# Mutations in a nanobody against a fish-egg lectin-like protein

The target is the fish-egg lectin-like protein of Synchiropus splendidus: MKTAIALLLLSCFLAASHAFRCEEAPRYYGLRQFDAGQGMLVATNRYRTLMLTGTHWSLLSYQRFRHISIGRSGLWATDSSNKLFKMVGSKFLEATGLKLKVVAAGGNDFLMGVRASDNRTVCVRGSSALHYKGVGSVSWVLKTNIMKEISCGQNRCWAVDSSNRVYVMWNINQYCGGTSWVRVTGTSLKSVKVGQDGTVFGVMPNGVVCERRGITNSNPRGSSWREFPMCIAVDRLAYDLGRLWIASKSGLLLECRR

The starting nanobody (VHH) is: EVQLVESGGGLVQPGGSLRLSCAASGFTFSGSQMSWVRQAPGKGLEWVATILAIIPMTYYVDSVKGRFTISRDNAKKSLYLQMNSLRAEDTAVYYCARLRSAAGRRFRESDIDHRGQGTLVTVSS

Numbering runs sequentially along each chain, without an antibody scheme. All structures and binding effects here are computed, and none is measured.

The site has two chemically different sides. The nanobody's CDR2 lies across a largely hydrophobic patch around target M40, M51, L60 and L75. CDR3 makes backbone hydrogen bonds with target G39 and reaches a charged region formed by target E23, R243, E255 and R257.

## P56L

In CDR2, P56 rests against target loop residue G89. Replacing it with leucine is predicted to be damaging, and the variant cannot be placed reliably on the target. Proline's rigid ring may help shape the CDR2 turn.

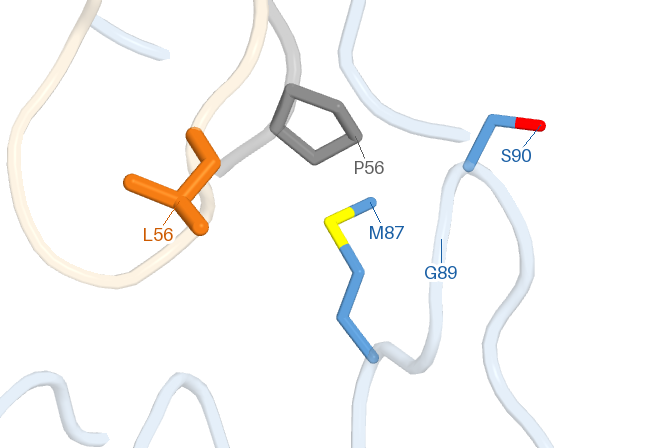
P56L is shown with the old side chain in gray, the new one in orange, and target M87, G89 and S90 in blue. Throughout, dashed lines are the polar contacts of just the one model drawn; the text follows the consensus of the predictions, so the two can differ.

## R105V

R105 in CDR3 lies along target E24 and hydrogen-bonds to its backbone, while its own backbone bonds to target E255. Valine here is predicted to be advantageous, and this variant becomes the current lead. V105 keeps the backbone bond and contacts target A25 and E255, suggesting that a compact nonpolar group fits better than a long, flexible cation.

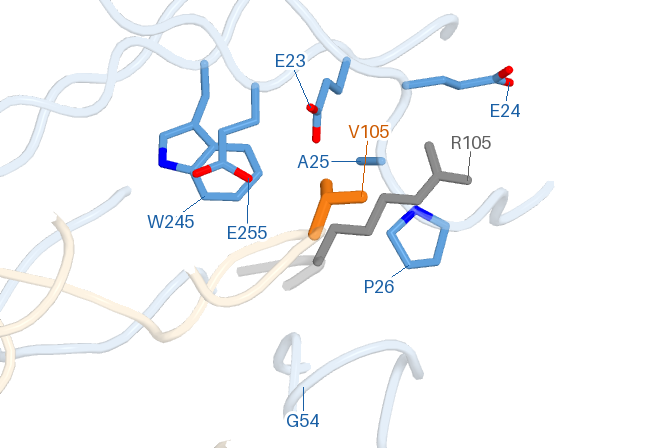
R105V is shown with target E23, E24, A25, W245 and E255.

## I54S

Serine replaces I54, a CDR2 residue that sits among target Q38, I70, R72 and G74. The mutation is predicted to be severely damaging. No dependable pose emerges, but a small polar side chain would probably leave this partly hydrophobic recess unfilled.

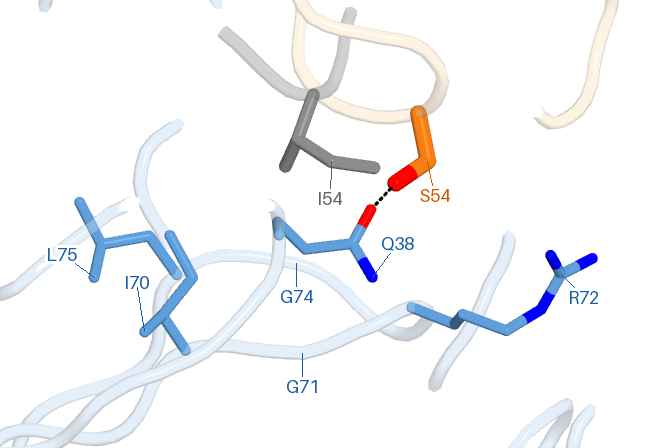
I54S is shown among target Q38, I70, R72 and G74.

## R100T

R100 in CDR3 only grazes target L241. Threonine is predicted to be tolerated, with no real change, so the current lead keeps arginine. T100 just brushes target G39 and L241, and binder R106 gains a backbone hydrogen bond to target R257. The charge at 100 appears dispensable.

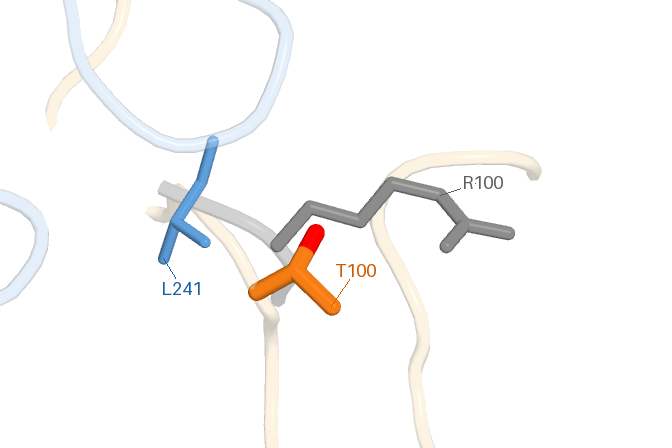
R100T is shown beside target L241.

## R100G

Glycine removes the same arginine's side chain, at the fringe of target L241. This is predicted to be strongly damaging. The marginal contact persists, so the contacts offer no explanation. Since threonine is accepted, glycine may make the base of CDR3 too flexible.

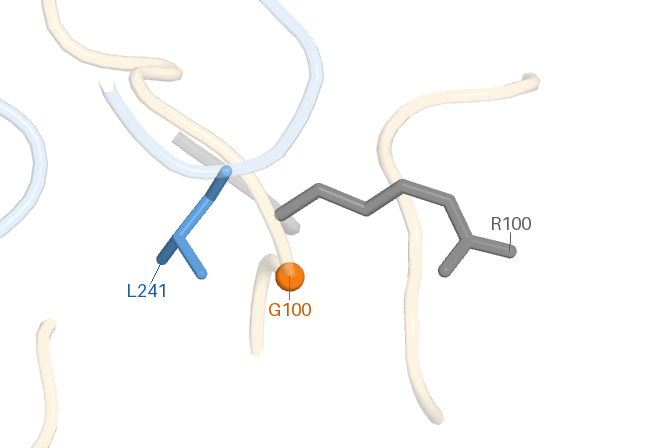
R100G is shown next to target L241.

## I54L

Leucine moves the branch point of I54, the neighbour of target Q38, I70, R72 and G74. The swap is predicted to be tolerated without benefit and is not carried forward. L54 trades target R72 for M40 and keeps the rest. Taken with serine, this suggests that hydrophobic bulk matters more than exact shape.

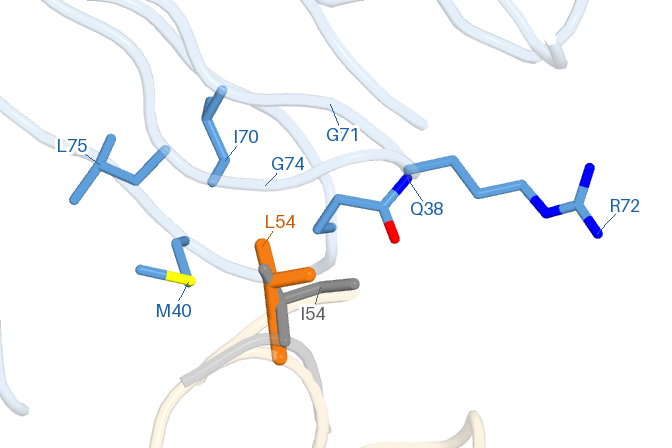
I54L is shown among target Q38, M40, I70, R72 and G74.

## S101D

In the current lead, S101 of CDR3 makes only glancing contact with target G39 and R243. Aspartate is predicted to be highly damaging and leaves the binding mode uncertain. Although target R243 might offer a salt bridge, a carboxylate would probably have to shed water and approach target D240.

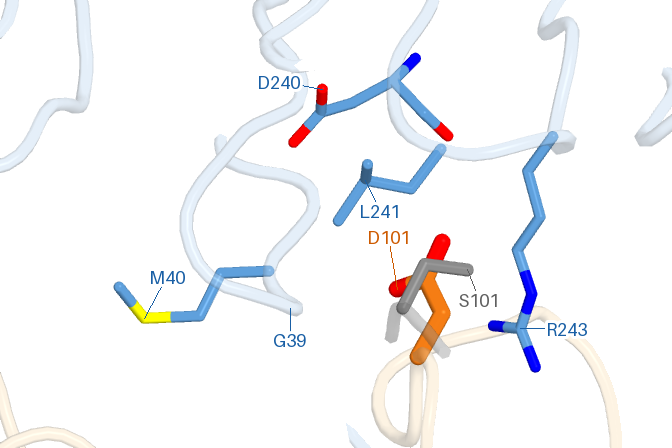
S101D is shown with target G39, D240, L241 and R243.

## S101E

Glutamate gives a longer reach than S101, which skims target G39 and R243. It too is predicted to be severely damaging, again without a trustworthy pose. Similar results at both lengths point to the negative charge as the problem.

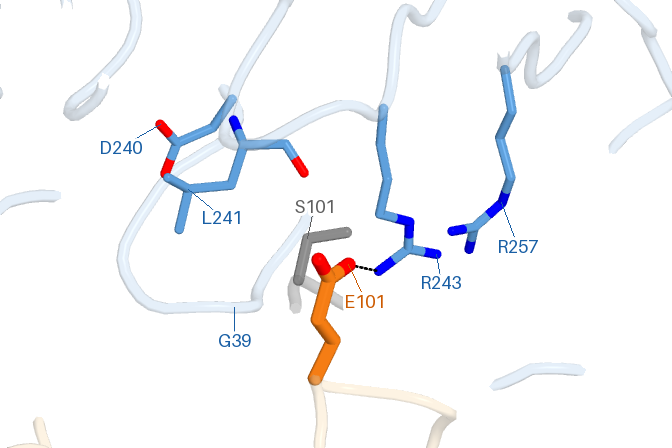
S101E is shown with target G39, D240, R243 and R257.

## M57F

M57 in CDR2 leans on target M51. Phenylalanine is predicted to be advantageous and joins R105V in the current lead. The ring spans target M51, T53 and L60, while binder A103 picks up target L41. A broad, rigid side chain probably covers this strand surface more fully.

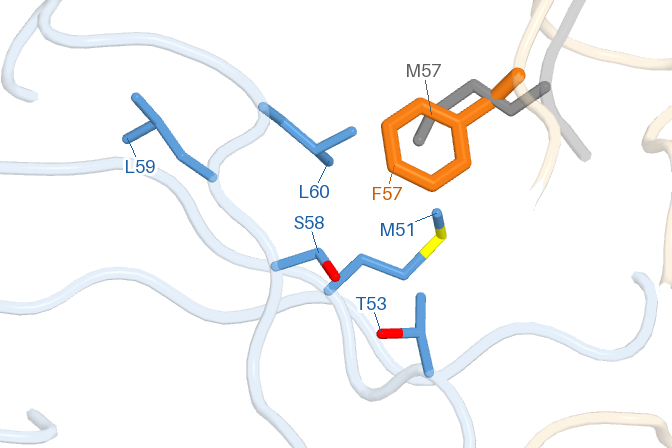
M57F is shown against target M51, T53, S58 and L60.

## Y59F

Phenylalanine removes just the hydroxyl from Y59, a CDR2 residue lying against target T53. The change is predicted to be strongly damaging. F59 touches target M51, T53 and S58, while binder F57 leaves M51 and T53 for target M87 and S90. The hydroxyl may help position both rings, although it has no modelled hydrogen bond to the target.

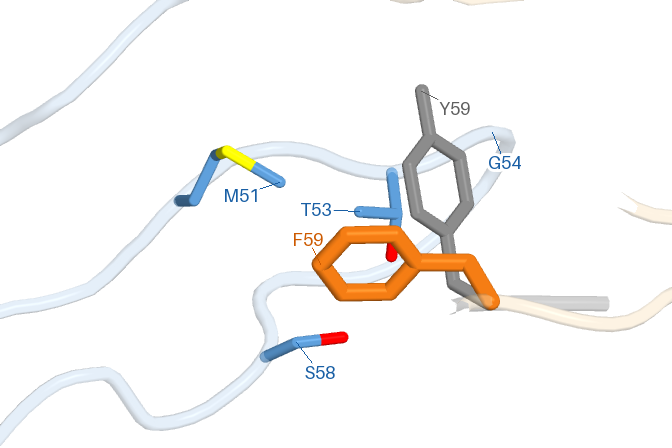
Y59F is shown with target M51, T53, G54 and S58.

## A102T

A102 in CDR3 pairs with target G39 through a main-chain hydrogen bond. Threonine is predicted to be damaging. It contacts target D240, L241 and R243, with hydrogen bonds to L241 and R243, but the G39 bond disappears and binder A103 loses target M40 and L41. The branched side chain seems to shift the loop, at a cost the new contacts do not repay.

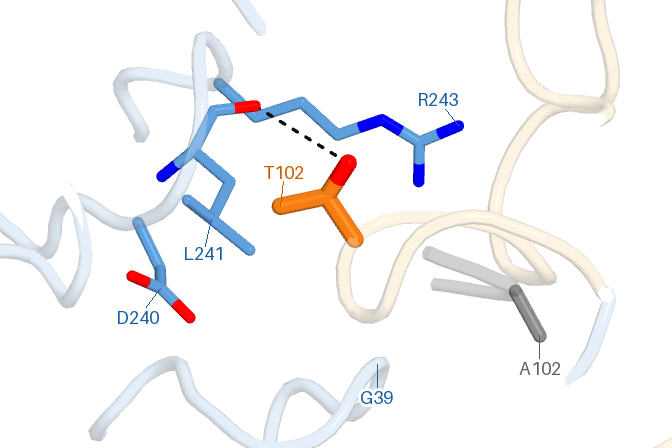
A102T is shown near target G39, D240, L241 and R243, with the old binder laid onto the new pose.

## S101Y

S101 now rests against target R243, and this variant makes it tyrosine. Predicted to be advantageous, the mutation enters the current lead. Y101 lies among target G39, D240, L241, R243 and W245 and hydrogen-bonds to W245. Elsewhere, binder Q33 gains a bond to the backbone of target Q38, and binder I55 reaches target M51. Tyrosine probably fills space that serine leaves empty, without the charge of the acids.

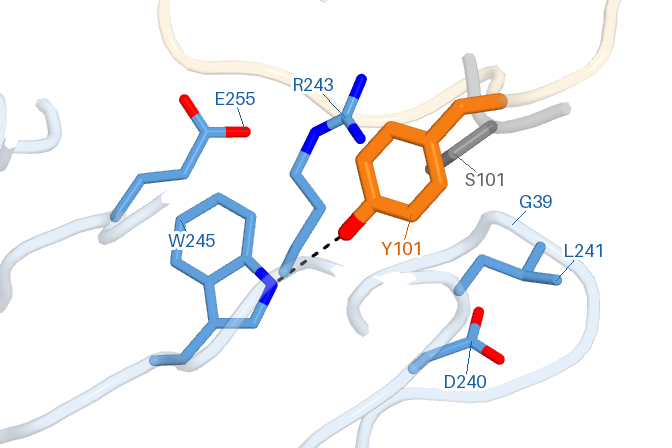
S101Y is shown among target G39, D240, L241, R243 and W245.

## V105F

In the current lead, V105 nestles among target E23, A25, W245 and E255, with its backbone bonded to E255. Enlarging it to phenylalanine is predicted to be damaging. The ring adds target E24, P26 and L52 but gives up W245 and the backbone bond. It may be too bulky to let the main chain sit close.

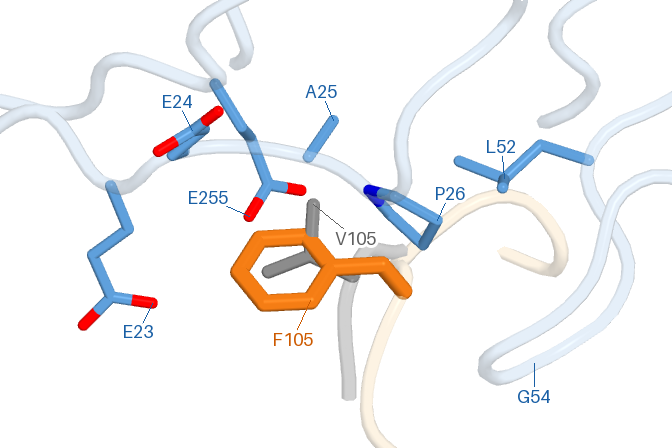
V105F is shown with target E23, E24, A25, P26, L52 and E255.

## S110T

Threonine adds a methyl group to S110, a CDR3 residue just within reach of target R257. This is predicted to be tolerated, with essentially no effect, and serine stays. The contact remains faint, as expected for a peripheral position.

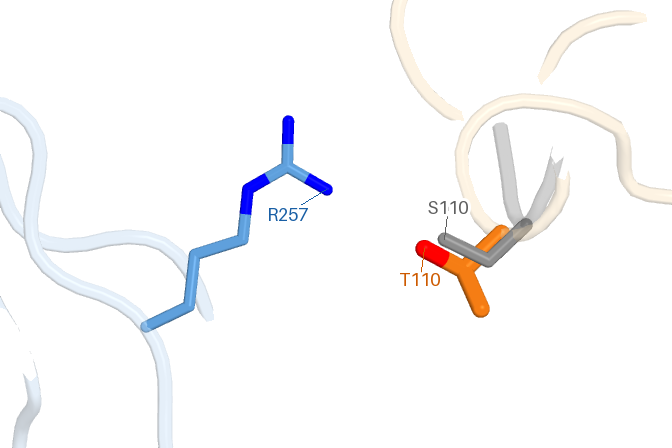
S110T is shown beside target R257.

## Y59N

Asparagine puts a short amide where the Y59 ring meets target T53. The result is predicted to be severely damaging. N59 hydrogen-bonds to T53, but binder I55 loses target M40, and binder R106 approaches the like charge of target R257. Together with Y59F, this suggests that neither a ring nor a polar group suffices alone.

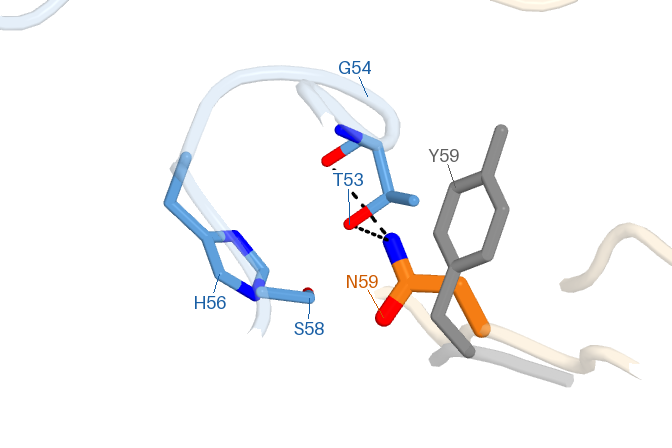
Y59N is shown with target T53, G54, H56 and S58.

## F57D

F57 now covers target M51, S58 and L60. Aspartate in its place is predicted to be highly damaging. D57 scarcely reaches L60, binder I55 loses target M51 and M87, and binder V105 loses target E23. A short, charged group is probably a poor match for a surface that accepts methionine and favors phenylalanine.

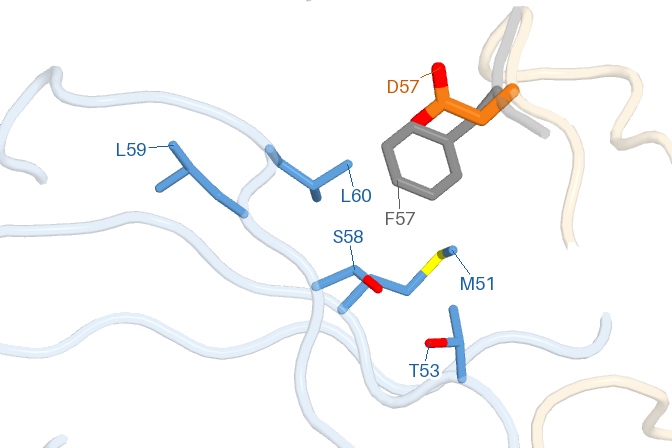
F57D is shown against target M51, T53, S58 and L60.

## R105V, M57F and S101Y together

The best design carries these three mutations, which together are predicted to be strongly advantageous over the start. Its interface is modelled with confidence.

Its sequence is: EVQLVESGGGLVQPGGSLRLSCAASGFTFSGSQMSWVRQAPGKGLEWVATILAIIPFTYYVDSVKGRFTISRDNAKKSLYLQMNSLRAEDTAVYYCARLRYAAGVRFRESDIDHRGQGTLVTVSS

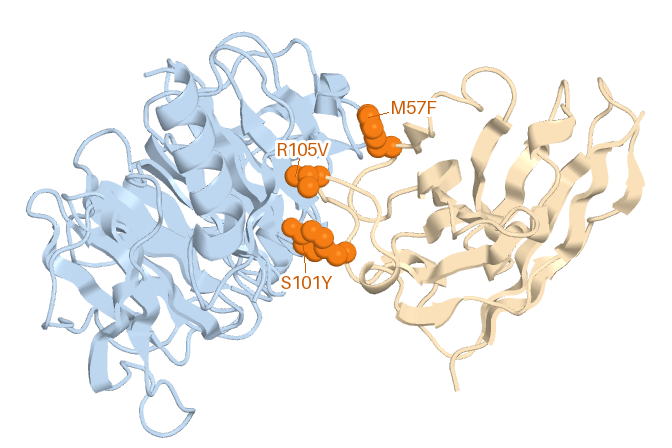
The whole final complex is shown with the target in pale blue, the binder in pale orange, and binder F57, Y101 and V105 as orange spheres.

## What this target wants from a binder

In CDR2, the predictions favor hydrophobic cover for the patch around target M40 and M51: isoleucine or leucine at 54 and phenylalanine at 57, alongside the unvaried binder L52 and I55. Proline is preferred at 56, and tyrosine, with both ring and hydroxyl, at 59.

In CDR3, they favor tyrosine at 101, reaching target W245. Compact side chains, alanine at 102 and valine at 105, preserve the backbone bonds to target G39 and E255. Binder R106, R108 and D111 make modelled salt bridges to the charged region, though no variant tests them. Positions 100 and 110 accept threonine.

The predictions disfavor acids at 57 or 101, serine at 54, glycine at 100, and extra bulk at 102 or 105 that adds contacts at the expense of those backbone bonds.